Antibody substitutions against a DUF7770 domain

The starting design is an antibody Fv that sits over a loop of the DUF7770 domain-containing protein from Dichomitus squalens.

Target: MPVLFVRILVNMILGGRASGETSTQSVPMAHFRILLVLDDSSNSPLSIGLNSVGLVTTTGLTRMHVISRNWTHSAGTTRVLAEQDVHFIPGHALPTVDTVLNLLVGNKRHHYMLHASGSGCRYWTKVVLQDLIRAGYMAPGSDSIVATIKDEIAKANPQILMLADAEGTFF

Starting design: VH: EVQLVQSGAEVKKPGASVKVSCKASGYTFTSDFIYWVRQAPGQGLEWIGEIYPGTGNTNFNEKFKSRATLTVDTSTSTAYLELSSLRSEDTAVYYCARAAPLAYWGQGTLVTVSS VL: DIQMTQSPSSLSASVGDRVTITCKASQNIHKFVAWFQQKPGKAPKGLIRSANTLESGVPSRFSGSGSGTDFTLTISSLQPEDFATYYCQQTFRYPTTFGQGTKVEIK

A model of the two together, with the target as the first chain:
Amino acid sequence: MPVLFVRILVNMILGGRASGETSTQSVPMAHFRILLVLDDSSNSPLSIGLNSVGLVTTTGLTRMHVISRNWTHSAGTTRVLAEQDVHFIPGHALPTVDTVLNLLVGNKRHHYMLHASGSGCRYWTKVVLQDLIRAGYMAPGSDSIVATIKDEIAKANPQILMLADAEGTFF
Amino acid sequence: EVQLVQSGAEVKKPGASVKVSCKASGYTFTSDFIYWVRQAPGQGLEWIGEIYPGTGNTNFNEKFKSRATLTVDTSTSTAYLELSSLRSEDTAVYYCARAAPLAYWGQGTLVTVSS
Amino acid sequence: DIQMTQSPSSLSASVGDRVTITCKASQNIHKFVAWFQQKPGKAPKGLIRSANTLESGVPSRFSGSGSGTDFTLTISSLQPEDFATYYCQQTFRYPTTFGQGTKVEIK
Repeated sequence: MPVLFVRILVNMILGGRASGETSTQSVPMAHFRILLVLDDSSNSPLSIGLNSVGLVTTTGLTRMHVISRNWTHSAGTTRVLAEQDVHFIPGHALPTVDTVLNLLVGNKRHHYMLHASGSGCRYWTKVVLQDLIRAGYMAPGSDSIVATIKDEIAKANPQILMLADAEGTFF
Repeated sequence: EVQLVQSGAEVKKPGASVKVSCKASGYTFTSDFIYWVRQAPGQGLEWIGEIYPGTGNTNFNEKFKSRATLTVDTSTSTAYLELSSLRSEDTAVYYCARAAPLAYWGQGTLVTVSS
Repeated sequence: DIQMTQSPSSLSASVGDRVTITCKASQNIHKFVAWFQQKPGKAPKGLIRSANTLESGVPSRFSGSGSGTDFTLTISSLQPEDFATYYCQQTFRYPTTFGQGTKVEIK
């Protein structure tokens, strides 16, 4: 099934403790994830969600969730902080879901540990876009959108704990 | 400024192979797919496949996959199509083109297959 | 494979006529269609991408429309230099495929 475009979806989540605090209070944070949009029509919306989900806090181990969705915009109880679309190079045939997933698994993007700071979902998102750029489906520089989204969210939402950029580890 | 310059015409016998070159200039060779398309005399256009020079990754029309090989030499910014086990119905003009934008096509290479 | 069927196969028209060429896809391809012009002995030239976006340097008398399965290339006022064969191409799925072509002849 061809992927029409990629949507970067950023949700507010409650997680972790604020830096320098000894309390266990939940803090609003931004979590980046990817939708492979298969159909964006109002009648038959369809996407595949790609999400690097924290599994073990002491090591930063994550799991890549791959979930079929009957929507292309986040709905329900999770607050959306940003949505941005990244388009493939025009005049080229579209990658399929299988092509994208095989690329990511082959590059071990499902084997990822967050940085010791707890940061790393922005880096994971950027690396997924870089894989698509390197495979020729997206224009060079398309991955810069991640930093742009981060800066816009931080400016508009001072209550969100925006951890410093940090690179996790693919294993 | 962008140019795709192809090798000269070829005459081949059935069962032989042909290798067509496509030298690119005026852009970053490794940052865009190269298409290969053919056109039999008096006929329409048929996509053979594509290669991404940055990685060597290919996509093929299944019709050609068993006989076609796409390669690149990044040091000379040159793409190659090799088609084996030639038959008379392979007589065509073979084009290379950039996948995006599709405004840039090579001049074409006539390959004639005759006994 | 997605078949692209063009209509008509050929047509004759006078300078100044409005010319319409259609292309029908065998399945929904959204907006992922390109149009090309090819003159005898020359490589194809891209006219339109993404169904309706004019390539740089293409005269404004050319336009494209459609989505889903039915697509149209229109020449609003045919000029002598528009004598050519026109092709549509779907860029939705591998293998990318072309219509069989429409030959436009000047009366």

Numbering is sequential along each chain. Antibody residues are labelled VH or VL; all others are the target's. Both chains meet the Ile89–Leu94 loop, with VH extending to Arg134–Gly136 at a helix end and VL to Pro2 and Leu4. All structures and changes in binding are computed, not measured. Each trial modifies the reference, the best design so far.

Problem 1. VH Phe33 lies against His92 and Gly136, and VL Phe92 against Pro2, Leu4 and Leu94. What do VH Phe33→Trp and VL Phe92→Leu do?

Solution. Together they are predicted to strengthen binding and become the reference. VH Trp33 hydrogen-bonds to His92 and the Gly136 backbone, plausibly helped by its ring NH. VL Leu92 gives up Leu4 but forms a backbone hydrogen bond with Leu94. Neither can be credited separately.

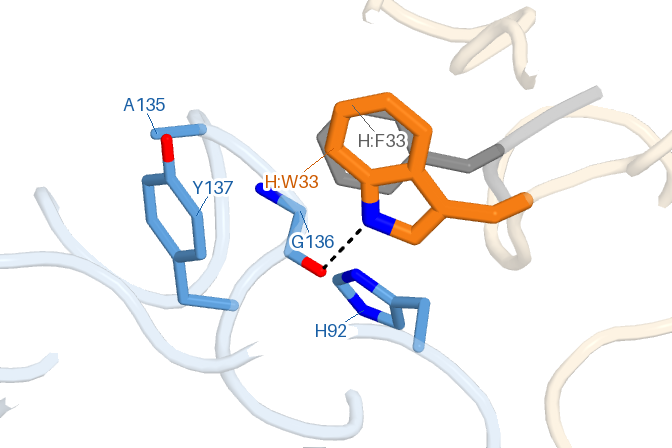
VH Phe33→Trp near His92, Ala135, Gly136 and Tyr137, with the old side chain gray, the new orange and the target blue. These views use one predicted model apiece and draw its polar contacts as dashes; the discussion ignores those that don't recur across predictions.

Problem 2. VH Leu102 touches Gly91, while VL Phe32 covers Leu4 and Leu94. What follows from VH Leu102→Tyr with VL Phe32→Asn?

Solution. Binding is predicted to weaken greatly, and no reliable pose emerges. Tyrosine may crowd the loop, or asparagine may be too short and polar to cover the leucines.

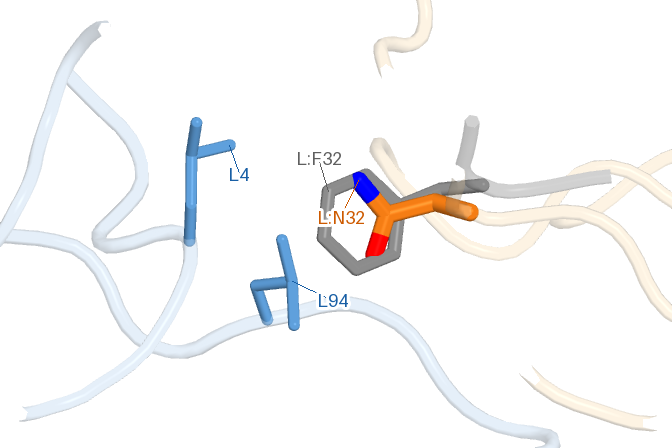
VL Phe32→Asn beside Leu4 and Leu94.

Problem 3. VL Lys31 grazes His87. How does VL Lys31→Arg fare?

Solution. Predicted binding is essentially unchanged, so the reference stays. Arginine finds no lasting contact, suggesting a peripheral position.

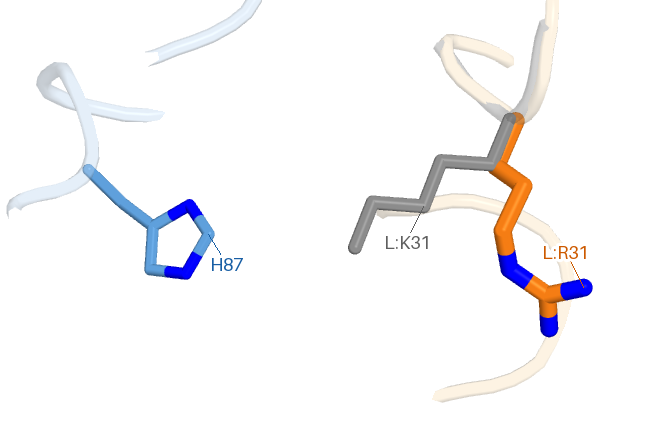
VL Lys31→Arg with His87.

Problem 4. VH Tyr52 rests on Ala135 and Gly136, and VL Arg93 on Pro2. What about VH Tyr52→Phe with VL Arg93→Leu?

Solution. The pair is expected to hurt badly, leaving the pose uncertain. Both remove polar groups, but the earlier contacts do not explain so large an effect.

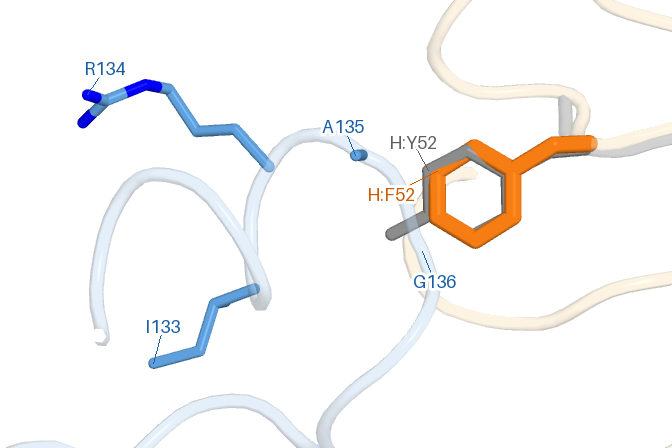
VH Tyr52→Phe, laid onto the reference pose, near Ile133 through Gly136.

Problem 5. VL Phe32 covers Leu4 and Leu94; VL Tyr94 hydrogen-bonds to His92 and the Ala93 backbone. What happens with VL Phe32→Arg and VL Tyr94→Phe?

Solution. This combination is expected to help and is carried forward. VL Arg32 hydrogen-bonds to the backbone of Ile89, Pro90 and His92 while lying against Pro90 and Leu94. VL Phe94 touches His92 and Ala93 without hydrogen bonds, and VH Ala99 gains a backbone bond to Gly91. Arginine's long reach and multiple donors probably suit the loop's carbonyls, though its share is not isolated.

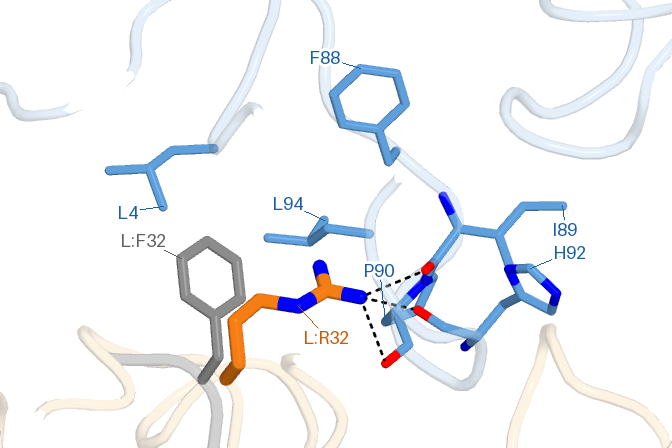
VL Phe32→Arg among Leu4, Phe88, Ile89, Pro90, His92 and Leu94.

Problem 6. VH Asp32 brushes Ile89, and VL Arg93 now only skims Pro2 and Ala93. What comes of VH Asp32→Ser and VL Arg93→Gln?

Solution. They make little predicted difference and are not kept. Serine has no stable contact and glutamine remains marginal, so neither original charge seems essential.

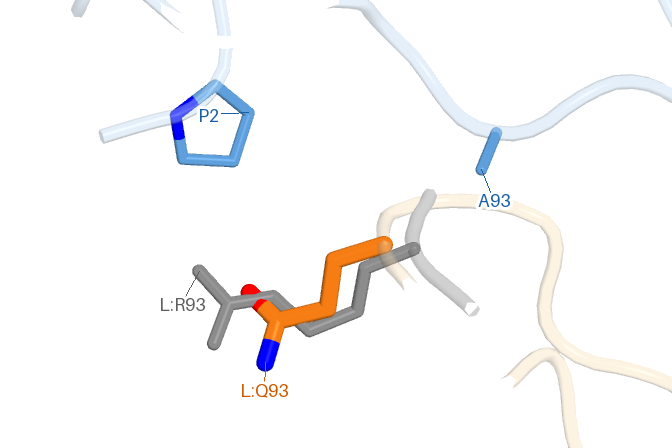
VL Arg93→Gln beside Pro2 and Ala93.

Problem 7. VH Trp33 hydrogen-bonds to His92 and Gly136, and VL Arg32 to the loop backbone. What is the effect of VH Trp33→Phe with VL Arg32→Phe?

Solution. They are predicted to weaken binding sharply. VH Phe33 contacts His92, Gly136 and Tyr137, and VL Phe32 returns to Leu4 and Leu94. Neither ring can donate a hydrogen bond, which likely accounts for the loss.

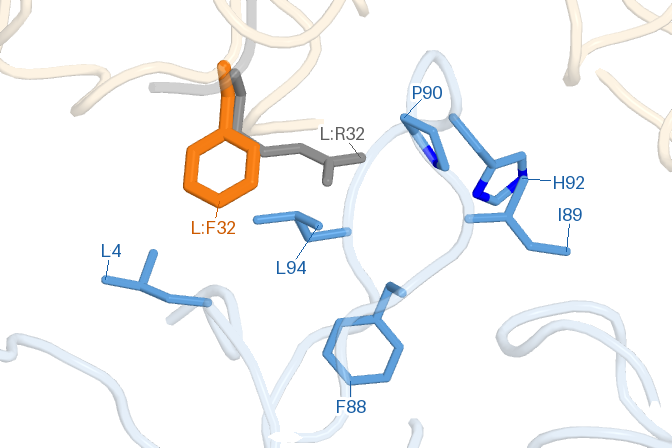
VL Arg32→Phe with Leu4, Phe88, Ile89, Pro90, His92 and Leu94.

Problem 8. VH Glu50 hydrogen-bonds to His92. What does VH Glu50→Leu do?

Solution. This substitution alone is expected to hurt severely, and the model cannot place the antibody confidently. Leucine presumably leaves the histidine without a needed polar partner.

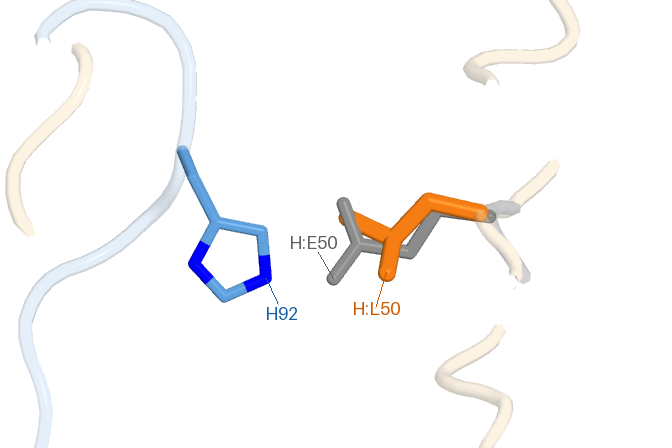
VH Glu50→Leu, laid onto the reference pose, beside His92.

Problem 9. VL Arg32 bonds to the loop backbone, and the framework residue VL Arg49 leans on Pro90. How do VL Arg32→Ile and VL Arg49→Tyr fare?

Solution. Predicted binding weakens drastically, with no dependable pose. Isoleucine cannot replace arginine's hydrogen bonds, although the tyrosine could also be responsible.

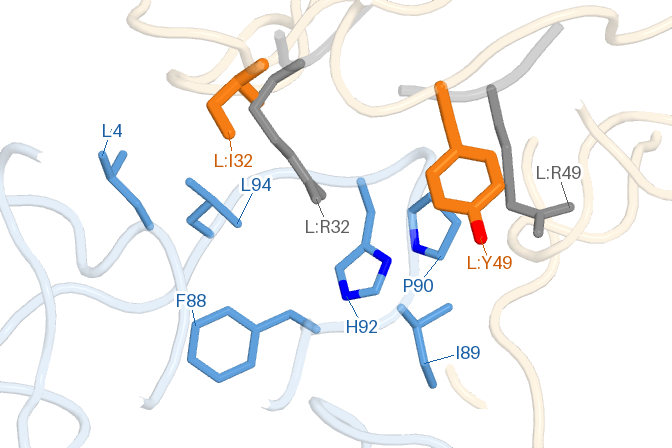
VL Arg32→Ile and VL Arg49→Tyr around Leu4, Phe88, Ile89, Pro90, His92 and Leu94.

Problem 10. VL Thr96 has no consistent target contact. What follows from VL Thr96→Asn?

Solution. Binding is predicted to stay about level, and the reference stands. Asparagine hydrogen-bonds to the Gly91 backbone, but VL Phe94 loses touch with His92, perhaps cancelling the gain.

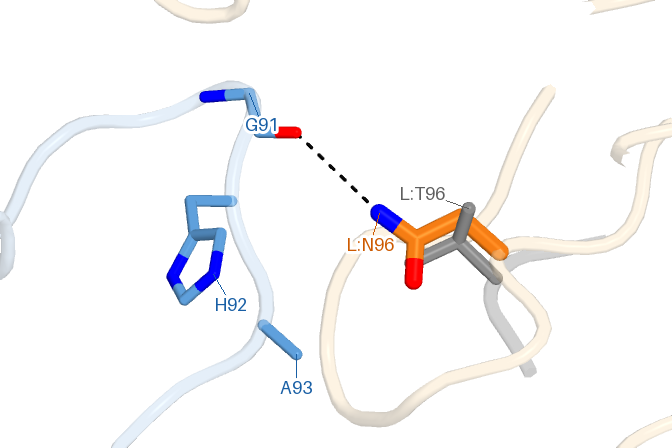
VL Thr96→Asn near Gly91, His92 and Ala93.

Problem 11. VL Arg32 holds the loop backbone, and VL Phe94 meets His92 and Ala93. What happens with VL Arg32→Phe and VL Phe94→Gln?

Solution. The pair is expected to hurt. VL Phe32 again covers Leu4 and Leu94 without hydrogen bonds, and VL Gln94 retains only Ala93. Every variant that removes this arginine does worse, which suggests it matters, though each carries another substitution.

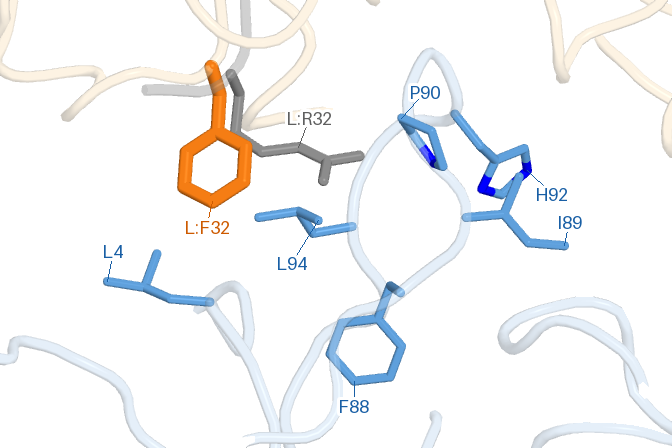
VL Arg32→Phe amid Leu4, Phe88, Ile89, Pro90, His92 and Leu94.

Problem 12. VL Leu92 touches Pro2 and shares a backbone hydrogen bond with Leu94. What does VL Leu92→Phe do?

Solution. Restoring phenylalanine is predicted to strengthen binding, giving a new reference. The backbone bond survives, and the larger ring spans Pro2, Leu4 and Leu94. Covering this hydrophobic patch apparently outweighs losing the VH Trp33 bond to His92 and most of VL Phe94's contact. In hindsight, VH Trp33 probably drove the first trial's gain.

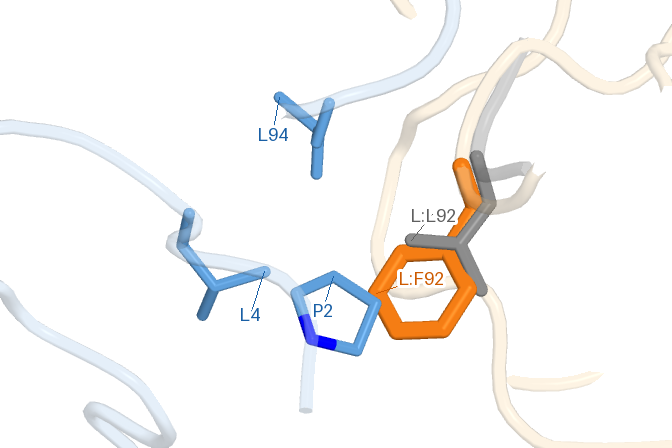
VL Leu92→Phe against Pro2, Leu4 and Leu94.

Problem 13. VL Thr91 hydrogen-bonds to the Pro90 backbone and touches Gly91; VL Phe94 just reaches Ala93. What comes of VL Thr91→Tyr with VL Phe94→Tyr?

Solution. A large weakening is predicted. VL Tyr94 hydrogen-bonds to His92, while VL Tyr91 presses against Pro90 through His92 without threonine's bond. VH Ala99 loses its bond to Gly91 and VL Arg32 its packing against Pro90, suggesting that the added bulk disturbs the loop's fit.

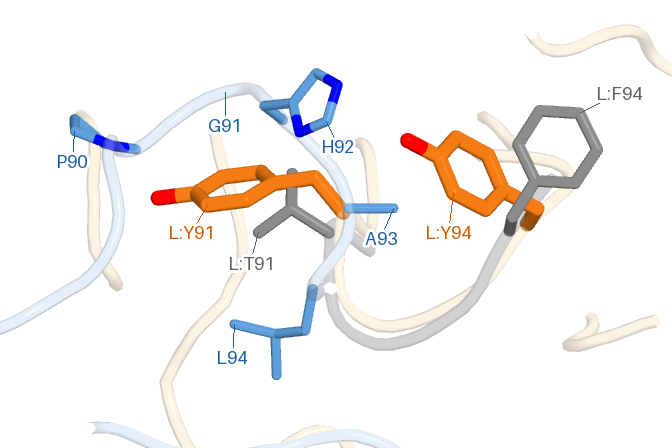
VL Thr91→Tyr and VL Phe94→Tyr along Pro90 through Leu94.

Problem 14. VH Thr55 grazes Arg134, and VL Thr91 bonds to the Pro90 backbone. What about VH Thr55→Leu with VL Thr91→Tyr?

Solution. These are expected to hurt. VH Leu55 reaches Arg134 and Ala135, but the same contacts with Pro90 and Gly91 disappear as in the previous trial. That repetition points to crowding by VL Tyr91.

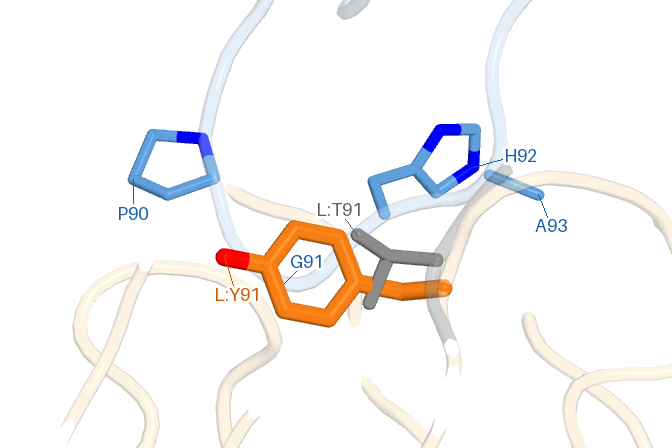
VL Thr91→Tyr beside Pro90 through Ala93.

Problem 15. VH Thr55 and VL Phe94 lightly touch Arg134 and Ala93, respectively. How do VH Thr55→Leu and VL Phe94→Tyr fare?

Solution. Together they are predicted to weaken binding. VH Leu55 meets Ala135 and VL Tyr94 hydrogen-bonds to His92, but VH Tyr35 loses its hold on Gly91 and His92. The new hydroxyl may disturb that arrangement, though either substitution could be the cause.

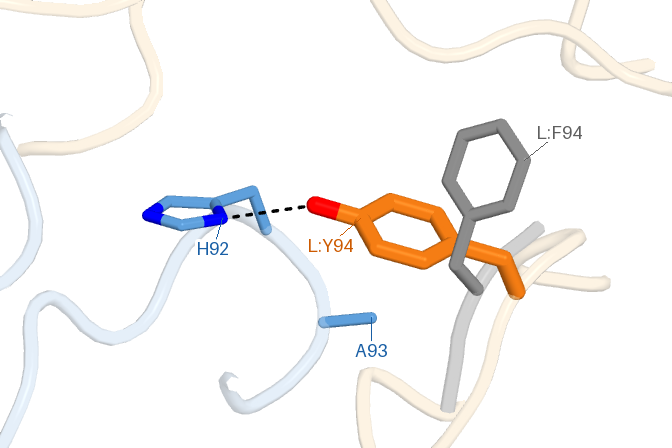
VL Phe94→Tyr near His92 and Ala93.

The best design comes from trial 12. It differs from the start by VH Phe33→Trp, VL Phe32→Arg and VL Tyr94→Phe, and is predicted to bind much more strongly, with a confidently modelled interface.

Final design: VH: EVQLVQSGAEVKKPGASVKVSCKASGYTFTSDWIYWVRQAPGQGLEWIGEIYPGTGNTNFNEKFKSRATLTVDTSTSTAYLELSSLRSEDTAVYYCARAAPLAYWGQGTLVTVSS VL: DIQMTQSPSSLSASVGDRVTITCKASQNIHKRVAWFQQKPGKAPKGLIRSANTLESGVPSRFSGSGSGTDFTLTISSLQPEDFATYYCQQTFRFPTTFGQGTKVEIK

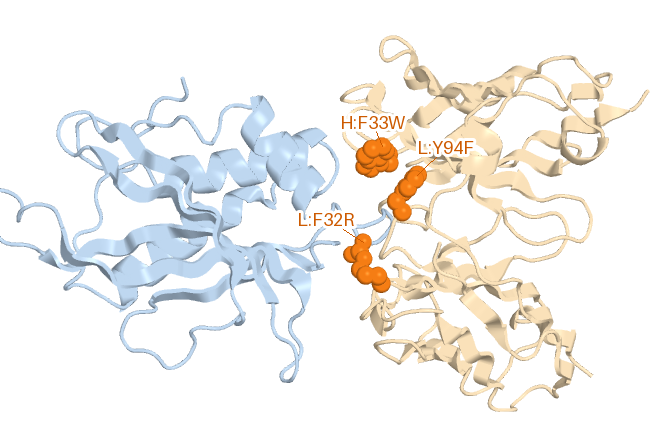
The final complex, with the target pale blue, the antibody pale orange and side chains that differ from the start as orange spheres.

The predictions favor surrounding the Ile89–Leu94 loop with hydrogen-bonding partners: arginine at VL 32, a small hydroxyl side chain at VL 91 and tyrosine at VH 35 for its backbone, and glutamate at VH 50 for His92. At the helix end, they favor aromatics that can also hydrogen-bond, VH Trp33 and VH Tyr52. The Pro2, Leu4 and Leu94 patch prefers phenylalanine to leucine at VL 92, while VL 31 and VL 96 tolerate the polar changes tried.

They disfavor nonpolar replacements for VH Glu50 or VL Arg32 and, on evidence from paired substitutions only, bulk at VL 91, tyrosine at VL 94 and leucine at VH 55. An added contact seems to offer little when it costs an existing hold on the central loop's backbone.